# Fitting a minibinder to a fungal AMP-binding enzyme domain

The site on this target, an AMP-binding enzyme C-terminal domain-containing protein from Agaricomycetes, poses a mixed chemical problem. Aromatic and aliphatic side chains lie among charges of both signs, so a binder must cover oily surface while accommodating the polar groups around it.

Target: MYNTGDIGKWREDGSLDHLGRIDDQVKIKGFRVELDGISAAMQSCPAVTGACAVLIGDELIGFYTPSSVDARSVQDAVCRILPWYSVPCKFLPIPALPLTKNGKIDKAELKSIALRQPAGL

Starting binder, 86 residues: SGPSMNEVMYRLIRANGYTPLAAPDVFETAKEEDTEEEIERKFLEAVRKRDPNMSDEEFERFVREMREDIKLFVEHVKEDARRRAQ

Structure prediction before any mutation:
């Protein structure tokens, strides 16, 4: 089971909520979607070594690596874990996730890549 | 009784990945007085709109193969519209 809710209910500094305040939470047609949760669900697919979901307009796009992993397998993994409204409409394989100079996934570059792609899966 | 909305949608998603984007458009616009046929038409139009590269052959195949799941989706939409009218 992917969804554990809350790791713990602690308030040592008085206000920090571990899962609810740091997630990339977006709203699509009244549905609340957590982008980090989509990325984690894609990574639950065996052989996937990296994943990142982005939102462009109202379209959820899931990028994953390595490109040898079949997009249908990644989609199936997400569908087993997440509610239907959180399932990306496109699953795009790439050879490697682009990184910023700080070693973090470069979401701006991923969005640029997505805008150049034809219709997805 | 019957499959949940998630179960129905997972099967529709496997047939066409744009259904999660199309389905909210239908929920947003469906009214209590809409017939099942009208709701089905709204859904199919939404799928075609969201997936503009879907060929006529792919569309006909989608409708034929997913007939039961589309009917079940329509039933969920009608129930939601009825609740909203309460």
């Amino acid at each position: 089971m992917y969804n554990t809710g809350d790791i713990g209910k602690w308030r040592e500094d008085g206000s920090l909520d571990h899962l609810g305040r740091i997630d990339d939470q977006v709203k699509i047609k009244g549905f609340r979607v957590e982008l980090d949760g989509i990325s984690a669900a894609m990574q639950s697919c065996p052989a996937v070594t990296g994943a990142c979901a982005v939102l462009i307009g109202d379209e959820l796009i899931g990028f994953y690596t390595p490109s040898s992993v079949d997009a249908r397998s990644v989609q199936d993994a997400v569908c087993r874990i997440l509610p239907w409204y959180s399932v990306p409409c496109k699953f795009l394989p790439i050879p490697a996730l682009p990184l910023t100079k700080n070693g973090k996934i470069d979401k701006a570059e991923l969005k640029s890549i997505a805008l150049r792609q034809p219709a997805g899966l | 009784s019957g499959p949940s909305m998630n179960e129905v949608m997972y099967r529709l998603i496997r047939a066409n990945g744009y259904t999660p984007l199309a389905a909210p458009d239908v929920f947003e616009t469906a009214k209590e007085e809409d017939t099942e046929e009208e709701i089905e038409r709204k859904f199919l139009e939404a799928v075609r709109k969201r997936d503009p590269n879907m060929s006529d052959e792919e569309f006909e195949r989608f409708v034929r193969e997913m007939r039961e799941d589309i009917k079940l989706f329509v039933e969920h939409v009608k129930e939601d519209a009825r609740r909203r009218a309460q």

Nothing here has been made or assayed, and all structures and binding effects are predictions. Each mutant is compared with the baseline, the best design so far, and all mutations are in the binder.

## Helix 2 and the target's loops

Q: Binder Pro20 only grazes target Trp84 and Val87. What does P20G do?

A: It is predicted to be tolerated, with no real gain, so the baseline stays. Glycine still brushes Trp84, suggesting that the proline ring adds little here.

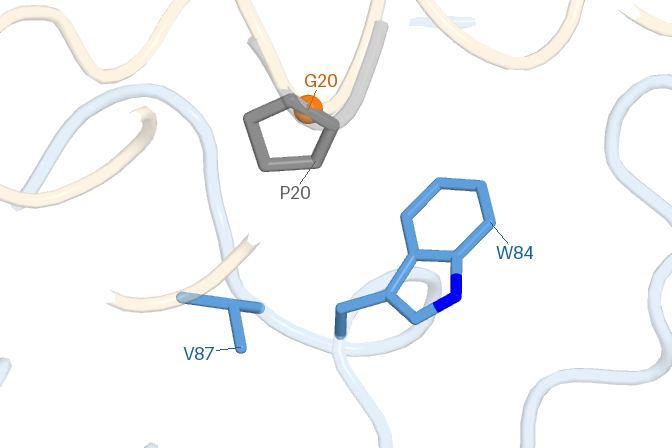
P20G beside target Trp84 and Val87, with the old residue gray, the new one orange and the target's blue. Only one of the repeated predictions is pictured each time, with dashes for its possible hydrogen bonds; some don't hold up in repeat predictions, and the text doesn't count them.

Q: Binder Glu28 lies just within reach of target Lys29. How does E28K fare?

A: It scores far below the baseline and yields no reliable pose. Repulsion between the two lysines is a likely cause.

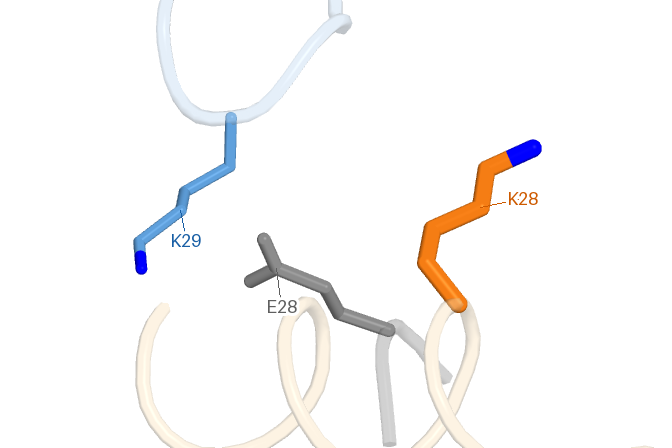
E28K with target Lys29.

## Helix 1 and its approaches

Q: Binder Arg14 forms a salt bridge with target Asp76 and, despite their like charges, rests on target Arg72 and hydrogen-bonds to it through backbone. What follows from R14D?

A: The mutation is predicted to be damaging. Binder Phe27 gains contact with target Phe31, but Asp14 holds nothing steadily, probably being too short and repelled by Asp76.

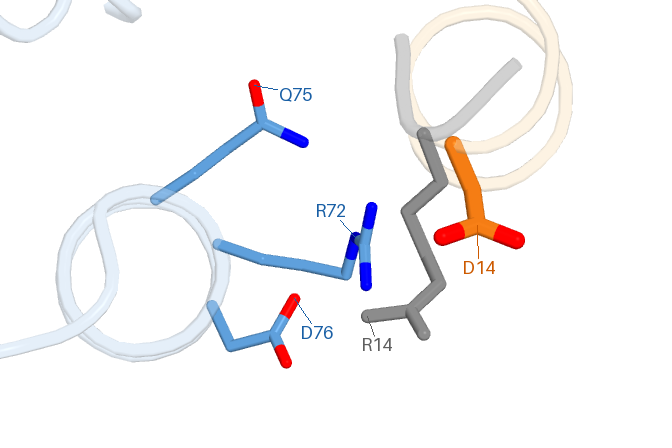
R14D with target Arg72, Gln75 and Asp76.

Q: Binder Tyr10 lies against target Cys79 and Trp84 and hydrogen-bonds to the backbones of Cys79 and Leu82. What about Y10N?

A: This mutant scores above the baseline and replaces it. Asparagine keeps only the packing and hydrogen bond with Cys79. A smaller residue may let the helix settle better, though the contacts do not explain the gain.

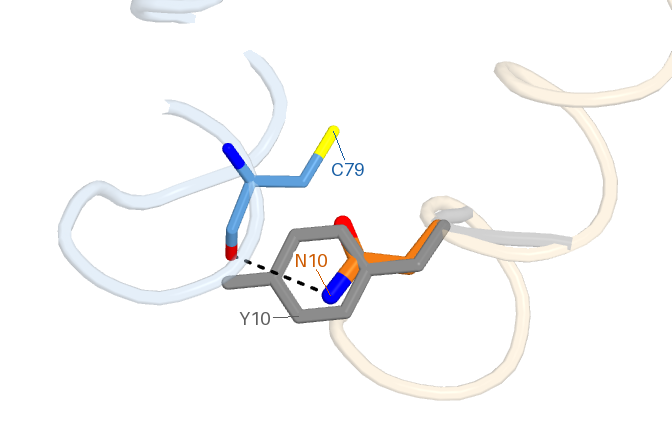
Y10N with target Cys79.

Q: Binder Ser4, just before helix 1, has no lasting target contact. Does S4L matter?

A: It is predicted to be severely damaging. Leucine finds no partner either, and binder Met5 loses contact with target Trp84. Serine may help start the helix that positions Met5.

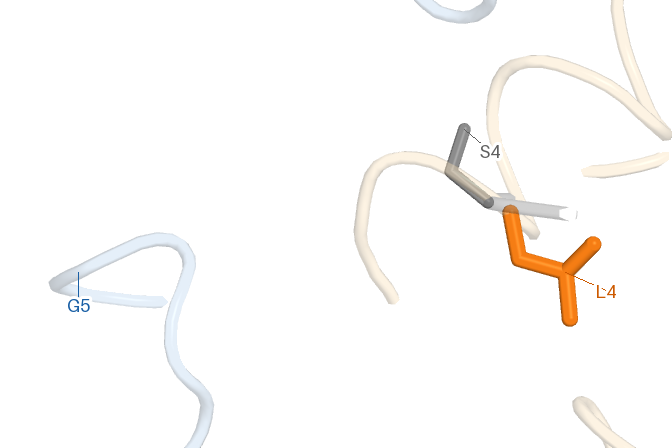
S4L with target Gly5.

## Around target Trp84 and Asp58

Q: Binder Met5, Ile13 and Pro24 all touch target Trp84. Ile13 also meets target Gln75 and Val87, and Pro24 meets target Lys29 and Phe31. What comes of M5H+I13M+P24K?

A: The mutant scores far below the baseline, with no dependable pose. Hydrophobic packing may be disrupted, but no single mutation can be blamed.

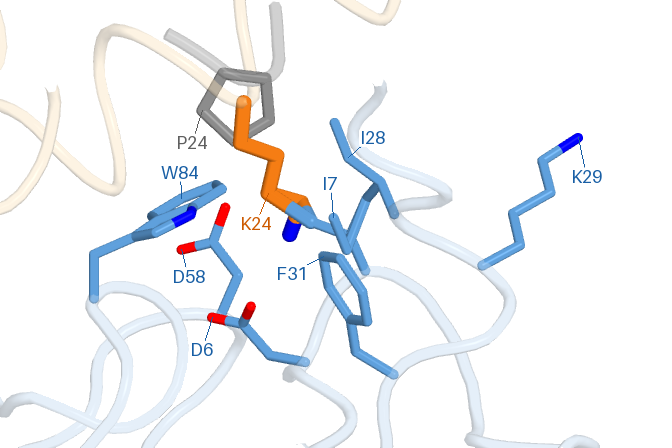
P24K with target residues including Ile28, Lys29, Phe31 and Trp84.

Q: Binder Asn6 hydrogen-bonds to the backbone of target Trp84. What is the effect of N6E?

A: It is predicted to be highly damaging, leaving the binder's placement uncertain. Glutamate may be too long for this close approach to the backbone.

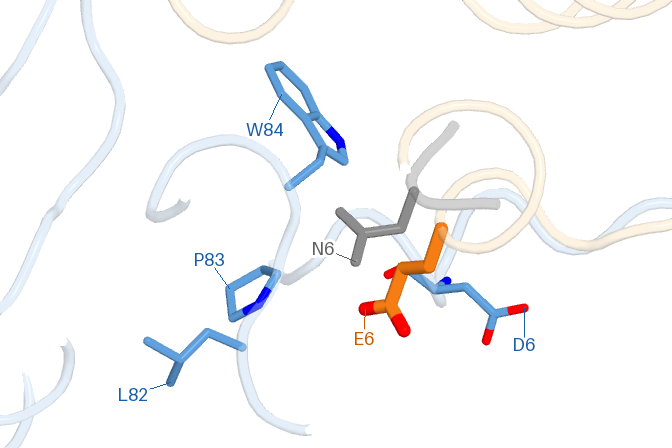
N6E with target Leu82, Pro83 and Trp84.

Q: Binder Gly2 and Pro3 make no persistent contacts, while Leu21 rests on target Asp58 and Glu59. How does G2F+P3I+L21T do?

A: It scores well below the baseline, and no convincing complex emerges. Threonine may cover less of the target than leucine, but the two oily terminal residues could also be responsible.

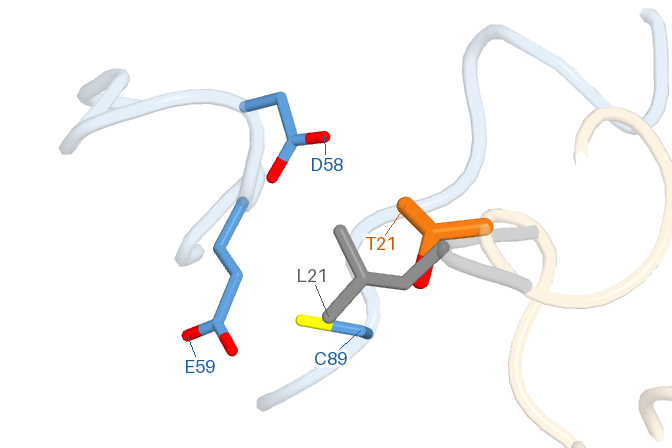
L21T with target Asp58, Glu59 and Cys89.

Q: What if L21P alone alters that contact with target Asp58 and Glu59?

A: Heavy damage is predicted, again without a trustworthy pose. Proline lacks leucine's reach and may distort helix 2.

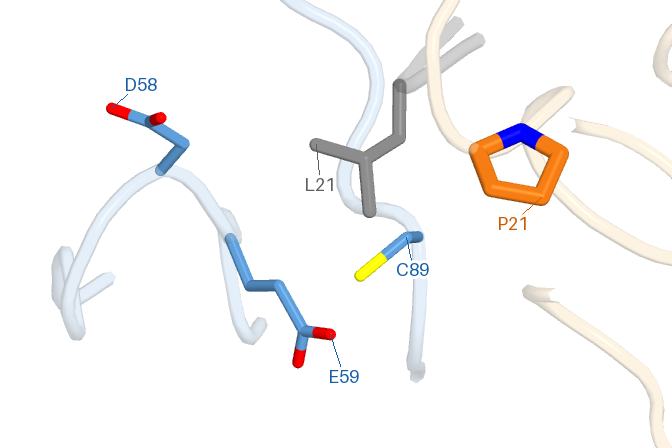
L21P with target Asp58, Glu59 and Cys89.

## Helix 1 and the turn into helix 2

Q: Binder Asn6 bonds to the target's Trp84 backbone, Gly17 skims target Gln75, Pro88 and Cys89, and Tyr18 lies on Cys89. What does N6D+G17D+Y18M bring?

A: The combination is predicted to be advantageous and becomes the baseline. Asp6 keeps the backbone bond, Asp17 hydrogen-bonds to Gln75, and Met18 touches Cys89 and target Lys90. Binder Pro20 and Phe27 gain packing on target Val87 and Phe31 respectively, while binder Asp25 nears the like charge of target Asp58. The added hydrogen bond may help, but credit cannot be assigned from this mutant.

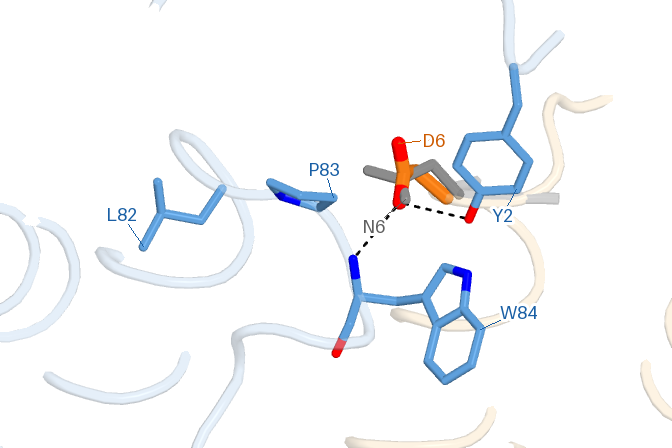
N6D with target Leu82, Pro83 and Trp84.

Q: Binder Met18 now contacts target Cys89 and Lys90. How does the reversal M18Y compare?

A: It scores above the baseline and is carried forward. Tyrosine touches only Cys89, and binder Ile13 loses contact with target Trp84, so any benefit may lie in the ring's rigidity. The preceding gain probably came from one or both aspartates.

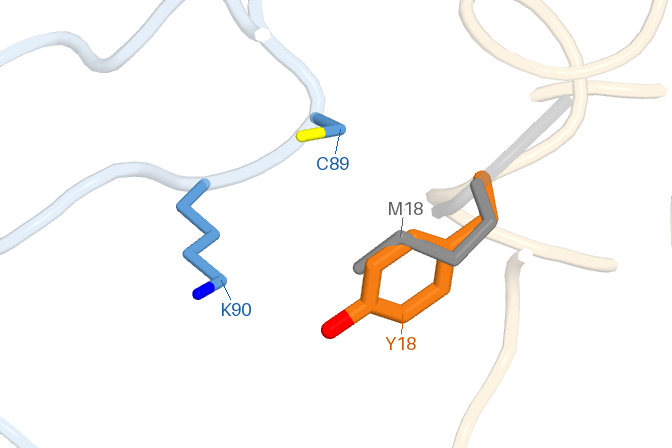
M18Y with target Cys89 and Lys90.

Q: In this baseline, binder Asp17 hydrogen-bonds to target Gln75 and forms a salt bridge with target Arg72. What happens with D17G?

A: The mutant scores far lower and has no settled pose. Glycine can make neither side-chain interaction and may loosen the loop. Earlier baselines docked with Gly17, so the cost seems to depend on the surrounding sequence.

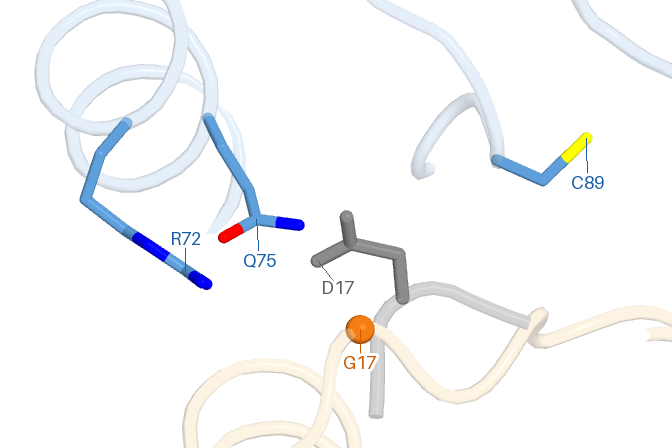
D17G with target Arg72, Gln75 and Cys89.

## The target's Pro83 to Tyr85 stretch

Q: Binder Ala23 sits against target Trp84. What is the result of A23W?

A: The mutation is predicted to be very damaging, with no credible docking. There is probably no room for a second indole where a methyl group fits.

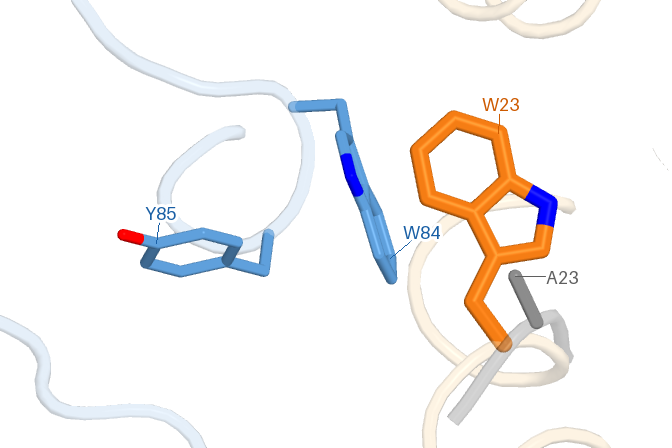
A23W with target Trp84 and Tyr85.

Q: Binder Asp6 touches target Pro83 and bonds to the Trp84 backbone. How does D6Y fare?

A: It scores far below the baseline and cannot be placed with confidence. Like glutamate, tyrosine probably overshoots a spot suited to short polar residues.

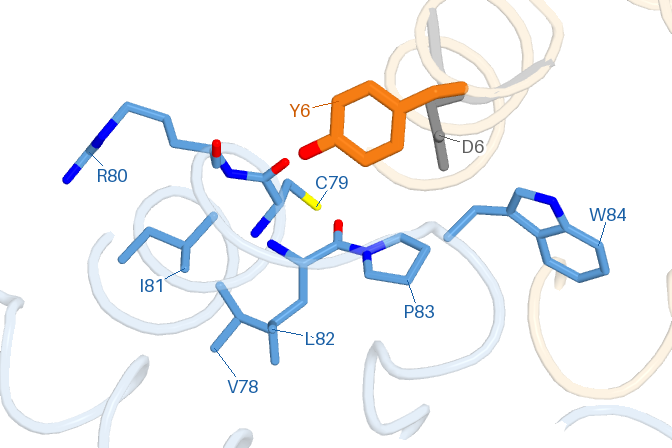
D6Y with target Cys79, Leu82, Pro83 and Trp84.

Q: Besides those Asp6 contacts, binder Met9 leans on target Trp84 and Pro20 on target Val87. What about D6L+M9S+P20V?

A: Together they are predicted to be badly damaging, and the pose is unresolved. Leucine's side chain cannot hydrogen-bond and serine offers little hydrophobic cover, though the three effects cannot be separated.

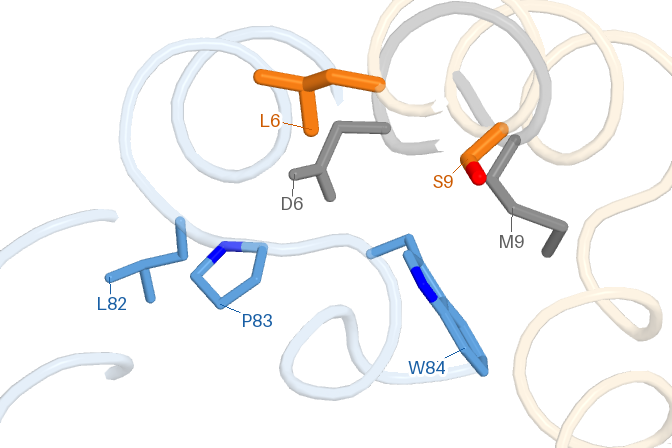
D6L and M9S with target Leu82, Pro83 and Trp84.

## Helix 2 beside target Lys29

Q: Binder Pro24 contacts target Lys29, Phe31 and Trp84. What does P24K do by itself?

A: It is predicted to be advantageous and gives a new baseline. Lysine keeps those contacts, reaches target Ile28 and Tyr85, and hydrogen-bonds to the Tyr85 backbone, although binder Leu21 loses a contact with target Cys89. Its long chain seems to supply packing and deliver a polar tip. The earlier triple mutant containing P24K may therefore have suffered from its other mutations or its different background.

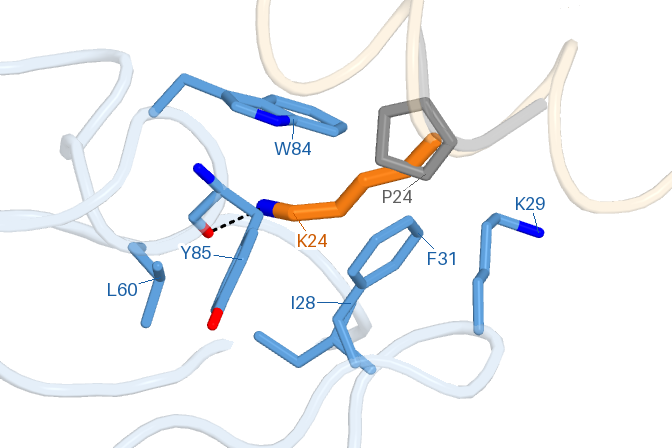
P24K with target Ile28, Lys29, Phe31, Trp84 and Tyr85.

Q: Binder Glu28 now rests on target Lys29 and forms a salt bridge with it. What does E28D change?

A: It is predicted to be tolerated, scoring about level, and Glu28 is retained. Aspartate preserves both interactions, suggesting that charge matters more than length.

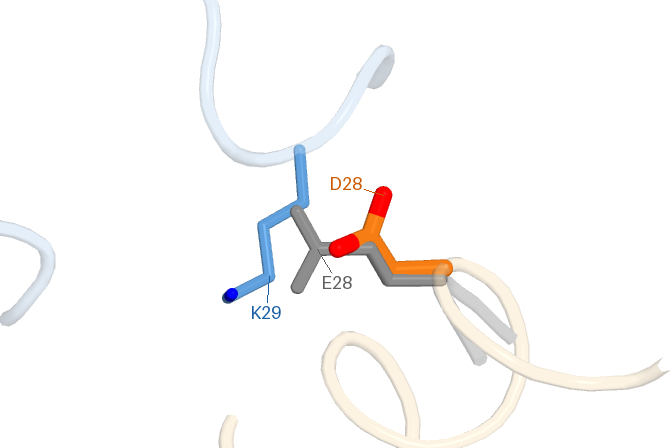
E28D with target Lys29.

## What the target asks of a binder

The best design carries N6D+Y10N+G17D+P24K and scores far above the start, with a confidently predicted interface.

Final binder: SGPSMDEVMNRLIRANDYTPLAAKDVFETAKEEDTEEEIERKFLEAVRKRDPNMSDEEFERFVREMREDIKLFVEHVKEDARRRAQ

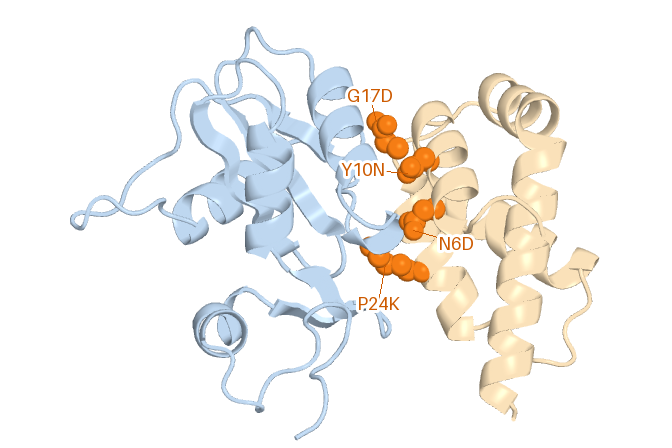
The final complex, with the target pale blue, the binder pale orange and side chains that differ from the start as orange spheres.

The predictions favor surrounding target Trp84 with binder Met5, Met9, Phe27, a small Ala23 and a long Lys24 that reaches the target's Tyr85 backbone. Binder position 6 suits a short polar residue, Asp or Asn, bonded to the Trp84 backbone. Further packing comes from binder Ile13 on target Gln75, Cys79 and Val87, Tyr18 on target Cys89, and Leu21 on target Asp58 and Glu59. Asparagine is preferred to tyrosine at binder position 10, although it has no steady contact in the final model.

Around this core, the models favor matched polar partners: binder Arg14 for target Asp76, binder Asp17 for target Gln75, and an acid at binder position 28 for target Lys29. Untested salt bridges also join binder Asp25 to Lys29 and binder Arg50 to Asp58.

The predictions argue against reversing the binder's charge at 14 or 28, adding bulk at 6 or 23, placing proline at 21, returning to glycine at 17, or putting leucine in place of Ser4, even though that serine makes no steady contact with the target.